The surface this nanobody covers is a mostly helical patch of a DUF4387 domain-containing protein from Pseudomonadota, together with a short connecting loop and the tail of the target chain.

Target sequence: MANLRDKVFKIRSKNAGPFTVTVDIFCRNQTNLKRILGLLDGDILSRLYNVEKDNFEIFEVPDLNVMKISFPRTHIQGSRLDRDMHGAQFAELLNEMELPDNF

Starting nanobody: EVQLVESGGGLVQPGGSLRLSCVGSGRTVRLLLVGWYRQAPGQEPEFLARITYYGTAKYADSVKGRFTISRDLAKSTVYLQMDYLKPEDTAVYYCNAVAAGSDNDAWGQGTQVTVSS

Structure prediction before any mutation:
């Protein structure tokens, strides 16, 4: 089984203000970007992040082979801030996503 | 190797409609991102529309509201419905796809669309 982290260059996430997350998927080349764009649409992202699919903004930066995903943070984890003050945990959910064997 | 075949082109009057099809070779071929492009003589290729595996579509501004992309996963086929055609839509139409397991995208050979009285 391959994970998404094994099929792209790297994935990064960060908070963009207190209520928004940005995730960047750095792909290795244009074909890699197209394959990722073909699989990661709003339906998959909605299930992964528990965010309504219409709340995702998906952009591509073709010259850099980057897929950029922006969405609101849903309910904040507890009343205390968790230790992930930079929002890095959102990239890990994508990194560990299993891909079909023939991806 | 993935092979794509376009069909459905032809001659149509202004205001008319055509439906283009793009079929991937083999029924087990899983097309991921599929797009339609066109090229008129002496012009650069123009992106028109694309659709993801799960059905999310994106359109160029020049064709929004007139063209609709859709797909049938069971037939490995992607369609471009073209309504309210204009003479400036005259071009060769190409589909492009990336398939699961492939390191390269594929292009069809094109289908001619001519909009003329």
């Amino acid at each position: 089984m391959a994970n998404l982290r094994d099929k792209v260059f790297k994935i990064r996430s960060k908070n963009a203000g207190p209520f928004t997350v940005t995730v960047d998927i750095f792909c290795r080349n244009q074909t890699n970007l197209k394959r990722i764009l073909g699989l990661l649409d709003g339906d998959i992202l909605s299930r992964l992040y528990n965010v309504e699919k219409d709340n995702f903004e998906i952009f591509e930066v073709p010259d850099l082979n980057v897929m950029k995903i922006s969405f609101p943070r849903t309910h904040i984890q507890g009343s205390r801030l968790d230790r992930d003050m930079h929002g890095a945990q959102f990239a890990e959910l994508l990194n560990e996503m299993e891909l079909p064997d023939n991806f | 190797e993935v092979q794509l075949v376009e069909s459905g082109g032809g001659l149509v009057q202004p205001g008319g409609s055509l439906r283009l099809s793009c079929v991937g070779s083999g029924r087990t071929v899983r097309l991921l991102l599929v797009g339609w492009y066109r090229q008129a003589p002496g012009q650069e290729p123009e992106f028109l529309a694309r659709i993801t595996y799960y059905g999310t579509a994106k359109y160029a501004d020049s064709v929004k509201g007139r063209f609709t992309i859709s797909r049938d996963l069971a037939k490995s086929t992607v369609y471009l419905q073209m309504d309210y055609l204009k003479p400036e839509d005259t071009a060769v139409y190409y589909c492009n796809a990336v398939a699961a397991g492939s390191d390269n995208d594929a292009w069809g050979q094109g289908t001619q669309v001519t909009v003329s009285s």

Nothing here is measured experimentally: the structures and the effects on binding are all computational predictions. Residues are numbered sequentially along each chain, not by an antibody scheme.

At the start, the binder's CDR1 lies against the target helix bearing K34, R35 and G38. CDR2 meets target G38, D41, I44 and E60, while CDR3 reaches from the helix to target N102 and F103. Each trial modifies the incumbent, meaning the best design so far, and is compared with it.

## Trial 1: V98Y

With V98Y introduced, the binder's predicted affinity holds about steady. In CDR3, valine rests against target K34 and R35, whereas tyrosine lies against T31 and K34. The salt bridge from binder D105 to target K34 disappears, and binder R50 brings its positive charge near that lysine. These costs may offset whatever the larger ring offers, and valine stays.

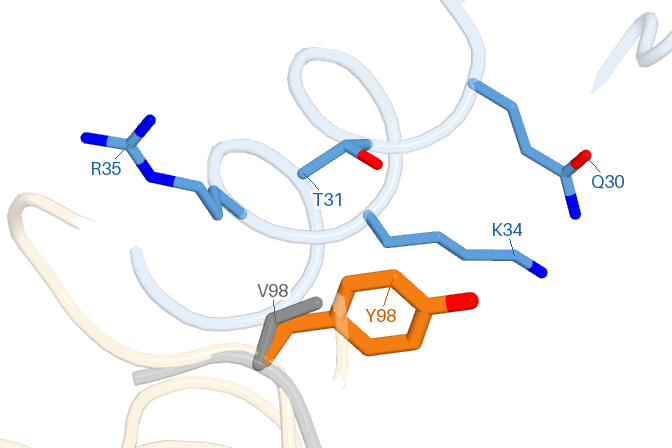
V98Y beside target Q30, T31, K34 and R35, with the old side chain gray, the new one orange and target residues blue. Dashes in these pictures mark polar contacts in a single prediction; the text follows the consensus of the predictions, so the two can differ.

## Trial 2: L32G

Against the incumbent, L32G sharply lowers predicted affinity. This CDR1 leucine touches both target R35 and F103, spanning helix and tail, and the glycine variant cannot be placed reliably. Removing the side chain probably leaves a gap and loosens the loop.

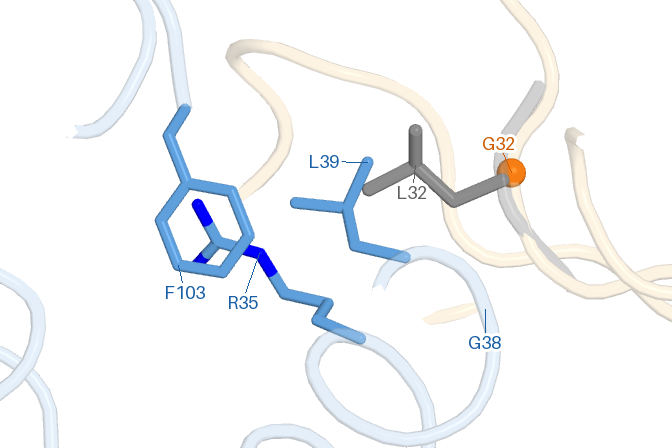
L32G laid onto the earlier design's pose, with target R35, G38, L39 and F103.

## Trial 3: Y54R

Here Y54R is modeled, and it appears to impair binding. The CDR2 tyrosine lies against target D41 and I44; with arginine, no dependable bound arrangement emerges. A positive charge might seem suited to the aspartate, but it apparently cannot replace the ring's packing.

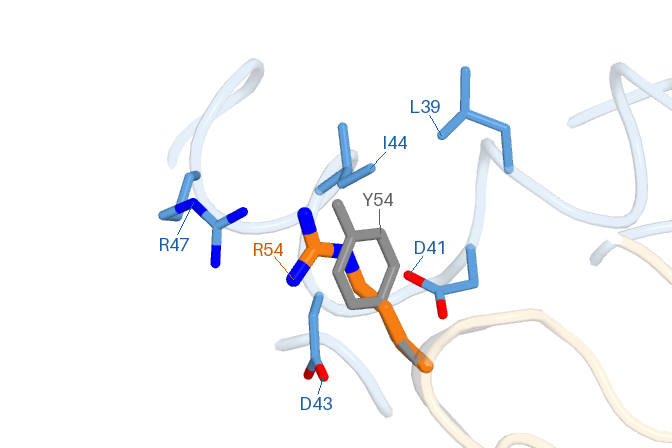
Y54R with target L39, D41, D43, I44 and R47.

## Trial 4: R30E

Once R30E is introduced, the predicted interaction persists essentially unaltered. Arginine in CDR1 only grazes target P100, and glutamate only grazes target N102. Tolerance of a charge reversal suggests a peripheral position, and the incumbent keeps R30.

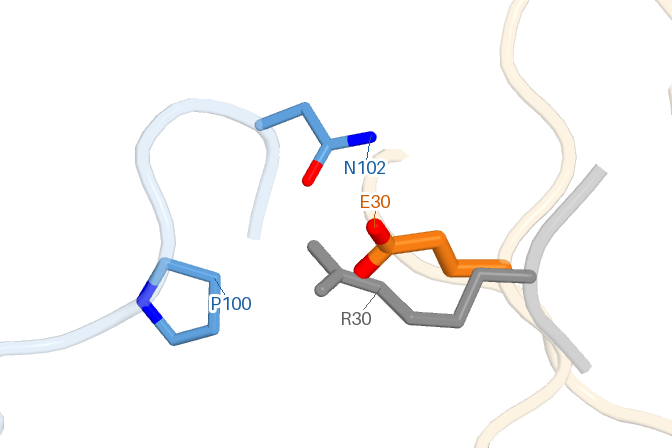
R30E with target P100 and N102.

## Trial 5: T52N

With T52N in place, computed affinity stays about level. Both CDR2 side chains sit against target G38, but asparagine gives up threonine's packing and hydrogen bond with target D41, and binder T56 loses its bond to D41 too. A new hydrogen bond from binder N96 to target K34 may compensate. The substitution is not kept.

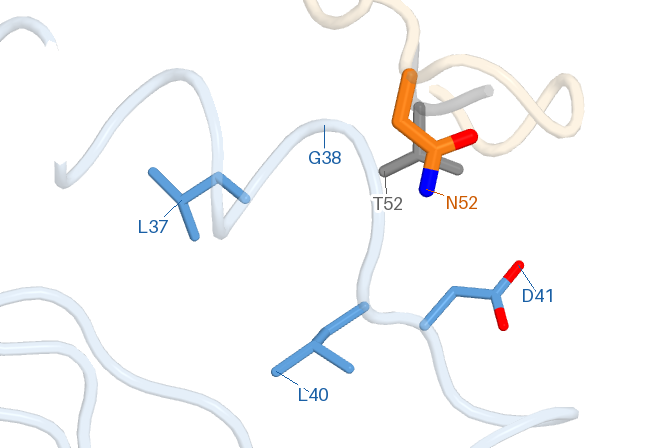
T52N with target L37, G38, L40 and D41.

## Trial 6: L33A

Relative to the incumbent, L33A greatly reduces expected affinity. The CDR1 leucine covers target K34, L37 and G38, and the variant has no convincing pose. A glycine leaves room on a helix face for a partner's side chain, and alanine is probably too short to fill it.

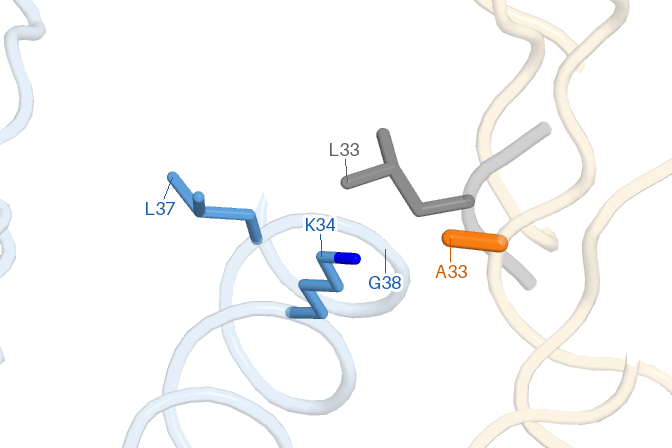
L33A with target K34, L37 and G38.

## Trial 7: R30Q, T56S and V98D

Modeled together, R30Q, T56S and V98D appear to impair binding severely. In the incumbent, R30 brushes target P100, T56 hydrogen-bonds to target D41, and V98 leans on target K34 and R35. The variant's contacts are uncertain. Aspartate may sit poorly against the hydrocarbon stems of those basic residues, though its effect is not isolated.

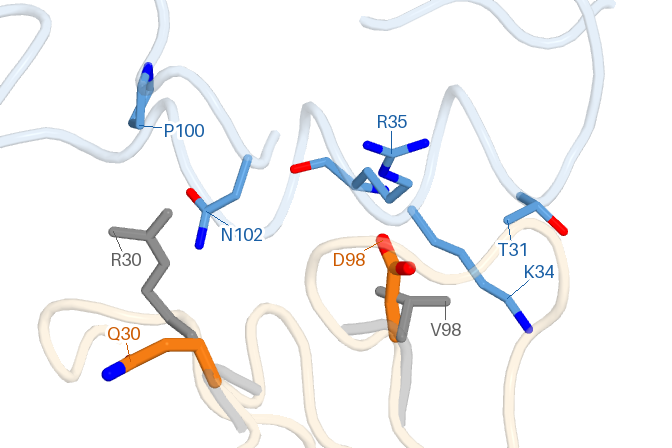
V98D and R30Q laid onto the earlier design's pose, with target T31, K34, R35, P100 and N102.

## Trial 8: A100Y

Once A100Y is made, the predicted interaction strengthens. The CDR3 alanine scarcely reaches target N102 and F103, while tyrosine packs against both and against target P100. Proline and phenylalanine are good partners for an aromatic ring, which plausibly explains the gain. A backbone hydrogen bond to target R35 also shifts from binder S102 to A99. This design becomes the incumbent.

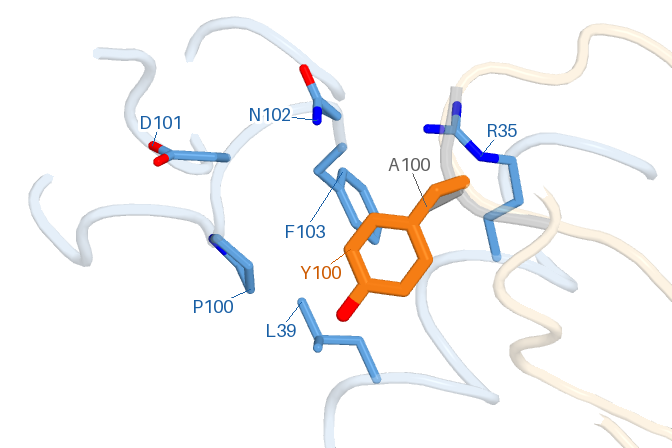
A100Y with target R35, L39, P100, D101, N102 and F103.

## Trial 9: Y100K

With Y100K introduced, predicted affinity falls steeply. The tyrosine's packing against target P100, N102 and F103 gives way to an unreliable pose. Lysine has length but no flat face, and its charge may be unwelcome near target R35.

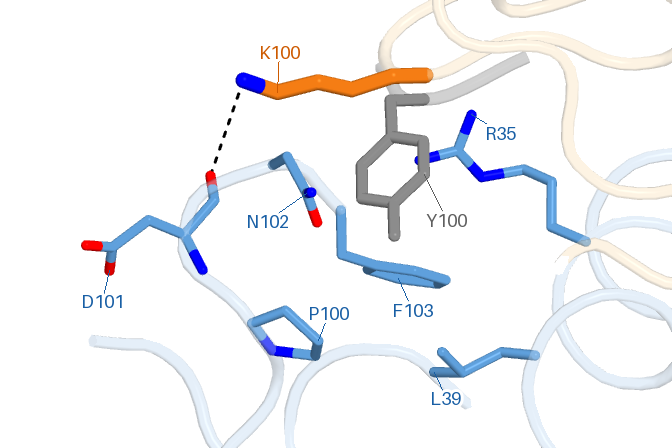
Y100K with target R35, L39, P100, D101, N102 and F103.

## Trial 10: N96V

Taking the incumbent as baseline, N96V lowers computed affinity. Asparagine at the base of CDR3 lightly touches target K34; valine makes no consistent contact. Elsewhere, binder K58 gains a salt bridge to target E60 and binder D105 packs against K34, but Y54 loses its packing on target L39 and A99 its bond to target R35. The cost may therefore come from a shift in how the binder sits.

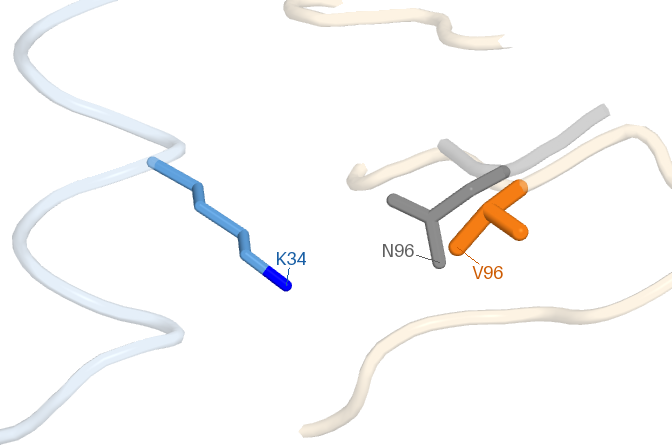
N96V with target K34.

## Trial 11: D105S

The substitution modeled here is D105S, and it appears to damage binding badly. The CDR3 aspartate forms a salt bridge with target K34, which a short, neutral serine cannot do, and the variant finds no clear pose. The charge pair probably matters, although V98Y lost it without a net penalty.

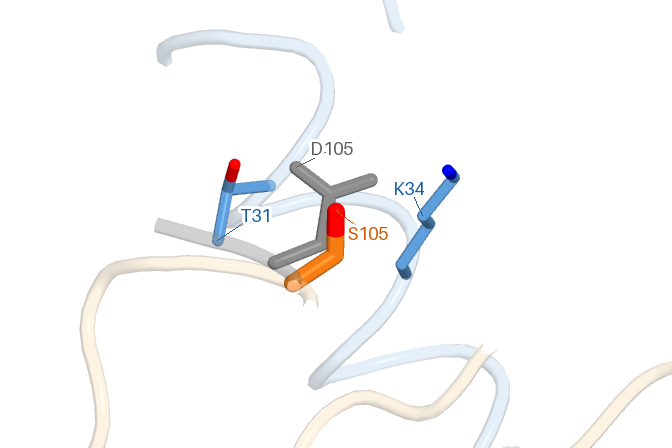
D105S with target T31 and K34.

## Trial 12: V98T, G101A and S102A

Once V98T, G101A and S102A enter CDR3, the modeled interaction weakens greatly. Beforehand, V98 rests on target K34 and R35, G101 bonds backbone to backbone with target N102, and S102 skims target T31 and R35. Afterward the placement is uncertain. Added polarity at 98 or lost glycine flexibility could be responsible, but the effects cannot be separated.

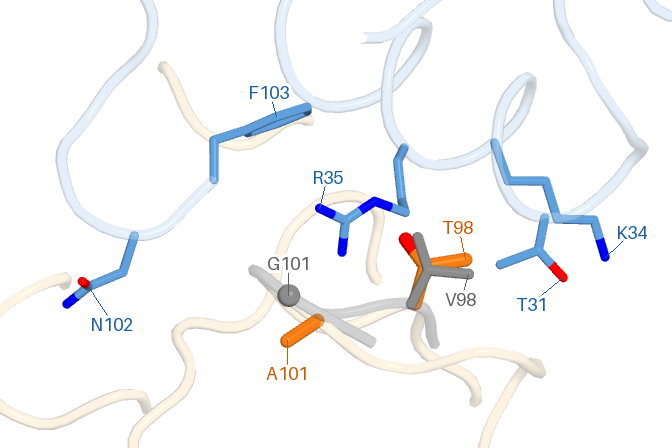
V98T and G101A with target T31, K34, R35, N102 and F103.

## Trial 13: R50S, Y54T and D105R

With R50S, Y54T and D105R combined, expected affinity drops far below the incumbent's. The original side chains supply, respectively, a salt bridge to target E60, packing against target L39, D41 and I44, and a salt bridge to target K34. No trustworthy pose remains. Losing the ring and facing K34 with a like charge are both plausible causes.

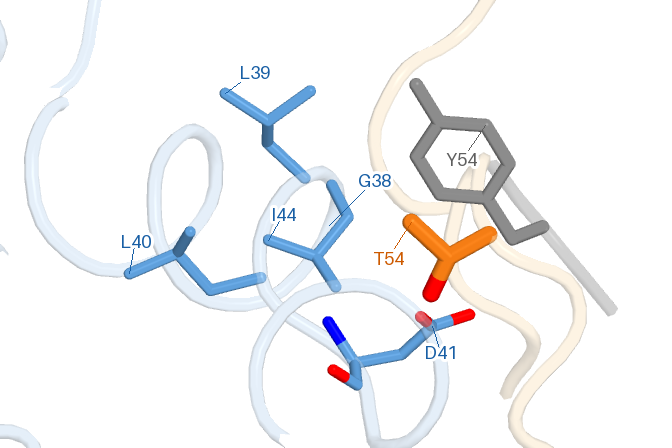
Y54T laid onto the earlier design's pose, with target G38, L39, L40, D41 and I44.

## Trial 14: G55Y

Compared with the incumbent, G55Y reduces predicted affinity. The CDR2 glycine just reaches target D41, and tyrosine finds no lasting contact despite its size. The contacts do not explain the loss; perhaps the loop needs a backbone shape that glycine adopts more easily.

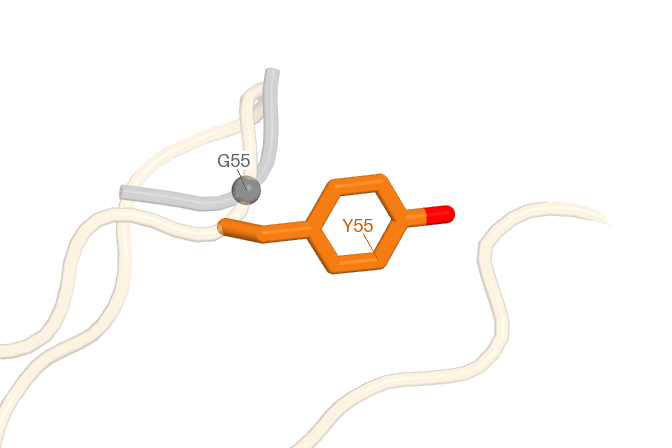
G55Y, with no target residue close enough to be drawn.

## Trial 15: D103T

This trial models D103T, which appears to enhance binding. Both residues at this CDR3 position make only glancing contact with target T31, so the contacts offer little explanation. Removing a charge or adding a branched side chain may favor the loop's bound shape. T103 joins Y100 in the incumbent.

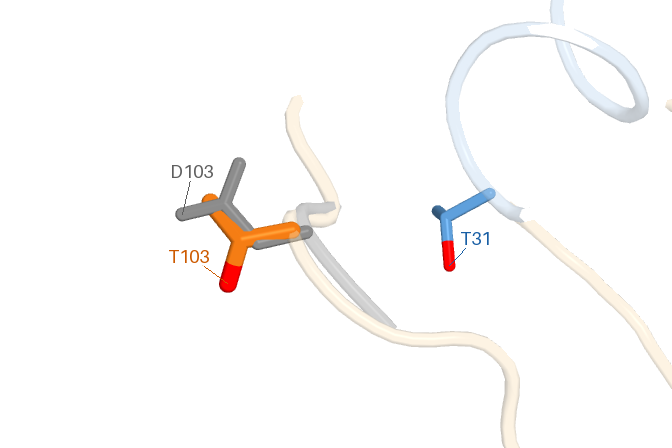
D103T with target T31.

## Trial 16: R50H, T52M and Y100F

Once R50H, T52M and Y100F are introduced, the computed interaction strengthens. Histidine gives up the salt bridge to target E60 and has no regular partner. Threonine at 52 by now packs only against target G38, whereas methionine also reaches L40 and D41. Phenylalanine keeps the ring's contacts with target P100, N102 and F103.

Binder Y54 loses its packing on target D41, and binder T56 its hydrogen bond there. Broader nonpolar packing may outweigh these losses, but no single substitution can be credited. All three are carried forward.

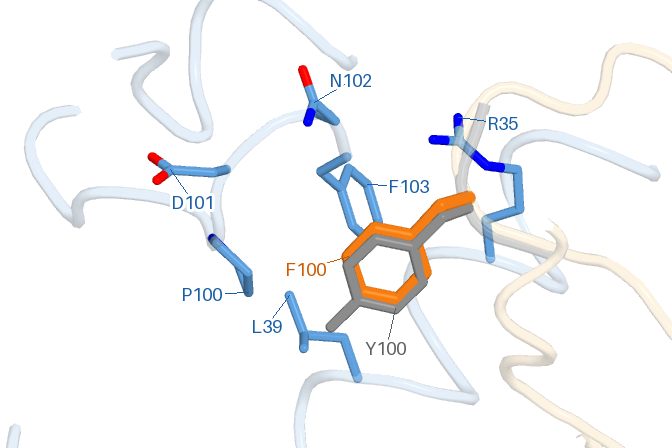
Y100F with target R35, L39, P100, D101, N102 and F103.

## Trial 17: F100L

With F100L in place, predicted affinity falls sharply. Phenylalanine lies against target P100, N102 and F103, while the leucine variant cannot be positioned with confidence. Since alanine and lysine also fare worse than a ring here, the tail seems to want an aromatic face rather than hydrophobicity alone.

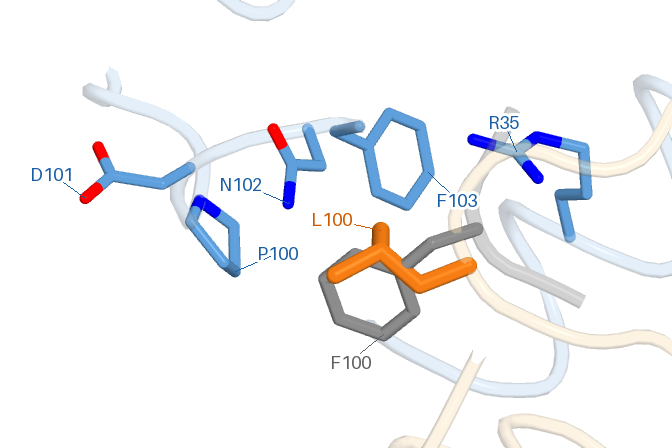
F100L with target R35, P100, D101, N102 and F103.

## Trial 18: A99D, F100Y and G101Q

Against the incumbent, A99D, F100Y and G101Q together greatly lower modeled affinity. Before the change, A99's backbone bonds to target R35, F100 covers the tail, and G101 grazes target R35, N102 and F103. The new contacts are unresolved. Tyrosine served well at 100 in earlier designs, so suspicion falls on the charge and bulk added beside it.

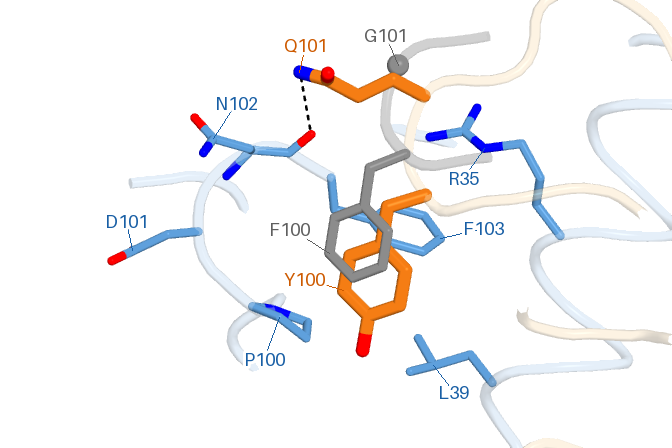
F100Y and G101Q with target R35, L39, P100, D101, N102 and F103.

## Trial 19: L33I

When L33I is modeled, it appears to impair binding severely. Leucine contacts target K34 and G38, but isomeric isoleucine retains only G38. Binder M52 also loses target L40 and A99 its bond to target R35, although T56 regains its bond to target D41. Branching nearer the backbone probably spoils the fit against the helix, and leucine stays.

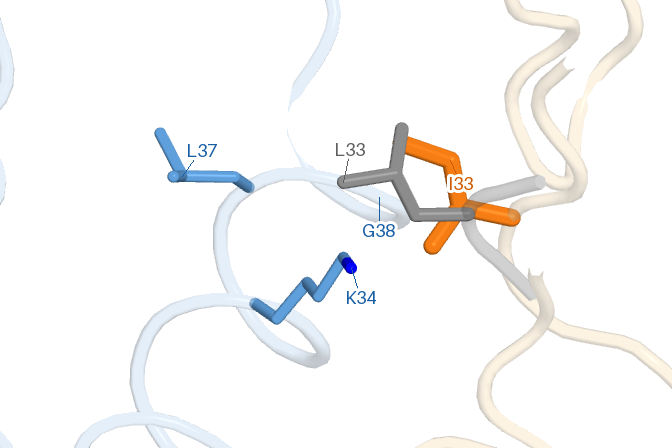
L33I with target K34, L37 and G38.

## What the target favors

The best design is the incumbent from trial 16. It carries R50H, T52M, A100F and D103T, has a confidently modeled interface, and is predicted to bind far better than the starting nanobody.

Final sequence: EVQLVESGGGLVQPGGSLRLSCVGSGRTVRLLLVGWYRQAPGQEPEFLAHIMYYGTAKYADSVKGRFTISRDLAKSTVYLQMDYLKPEDTAVYYCNAVAFGSTNDAWGQGTQVTVSS

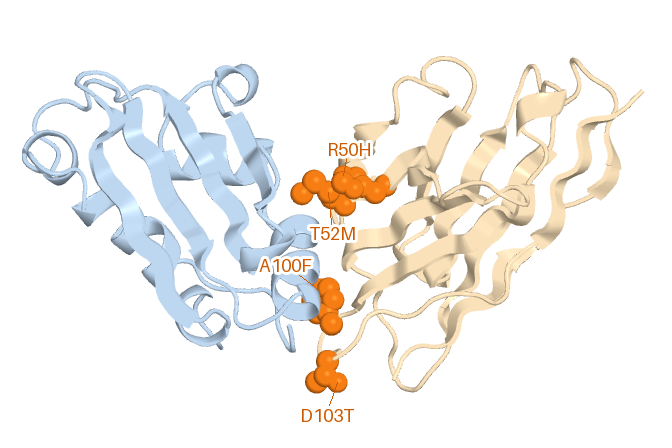
The whole final complex, with the target pale blue, the binder pale orange and side chains that differ from the start as orange spheres.

The predictions favor close nonpolar packing along the target helix: binder L32 against R35 and F103, L33 against K34 and G38, and V98 against K34 and R35. They also favor an aromatic ring on each side, with binder F100 or Y100 on the target's tail and Y54 on target L39 and I44. Methionine at binder position 52 suits target G38, L40 and D41, at least alongside H50 and F100.

Among polar contacts, the favored design meets target K34 with an acidic D105 and a hydrogen bond from N96. Backbone hydrogen bonds link binder Y53, A99 and T103 to target G38, R35 and T31, respectively. Binder position 30 tolerates either charge, and the salt bridge to target E60 appears dispensable in the final combination.

On the binder, the predictions argue against shrinking L32 or L33, moving the branch point at 33, replacing the rings at 54 and 100 with nonaromatic side chains, or removing the polar groups at 96 and 105. They also favor keeping glycine at 55 and, more tentatively, small residues at 99 and 101.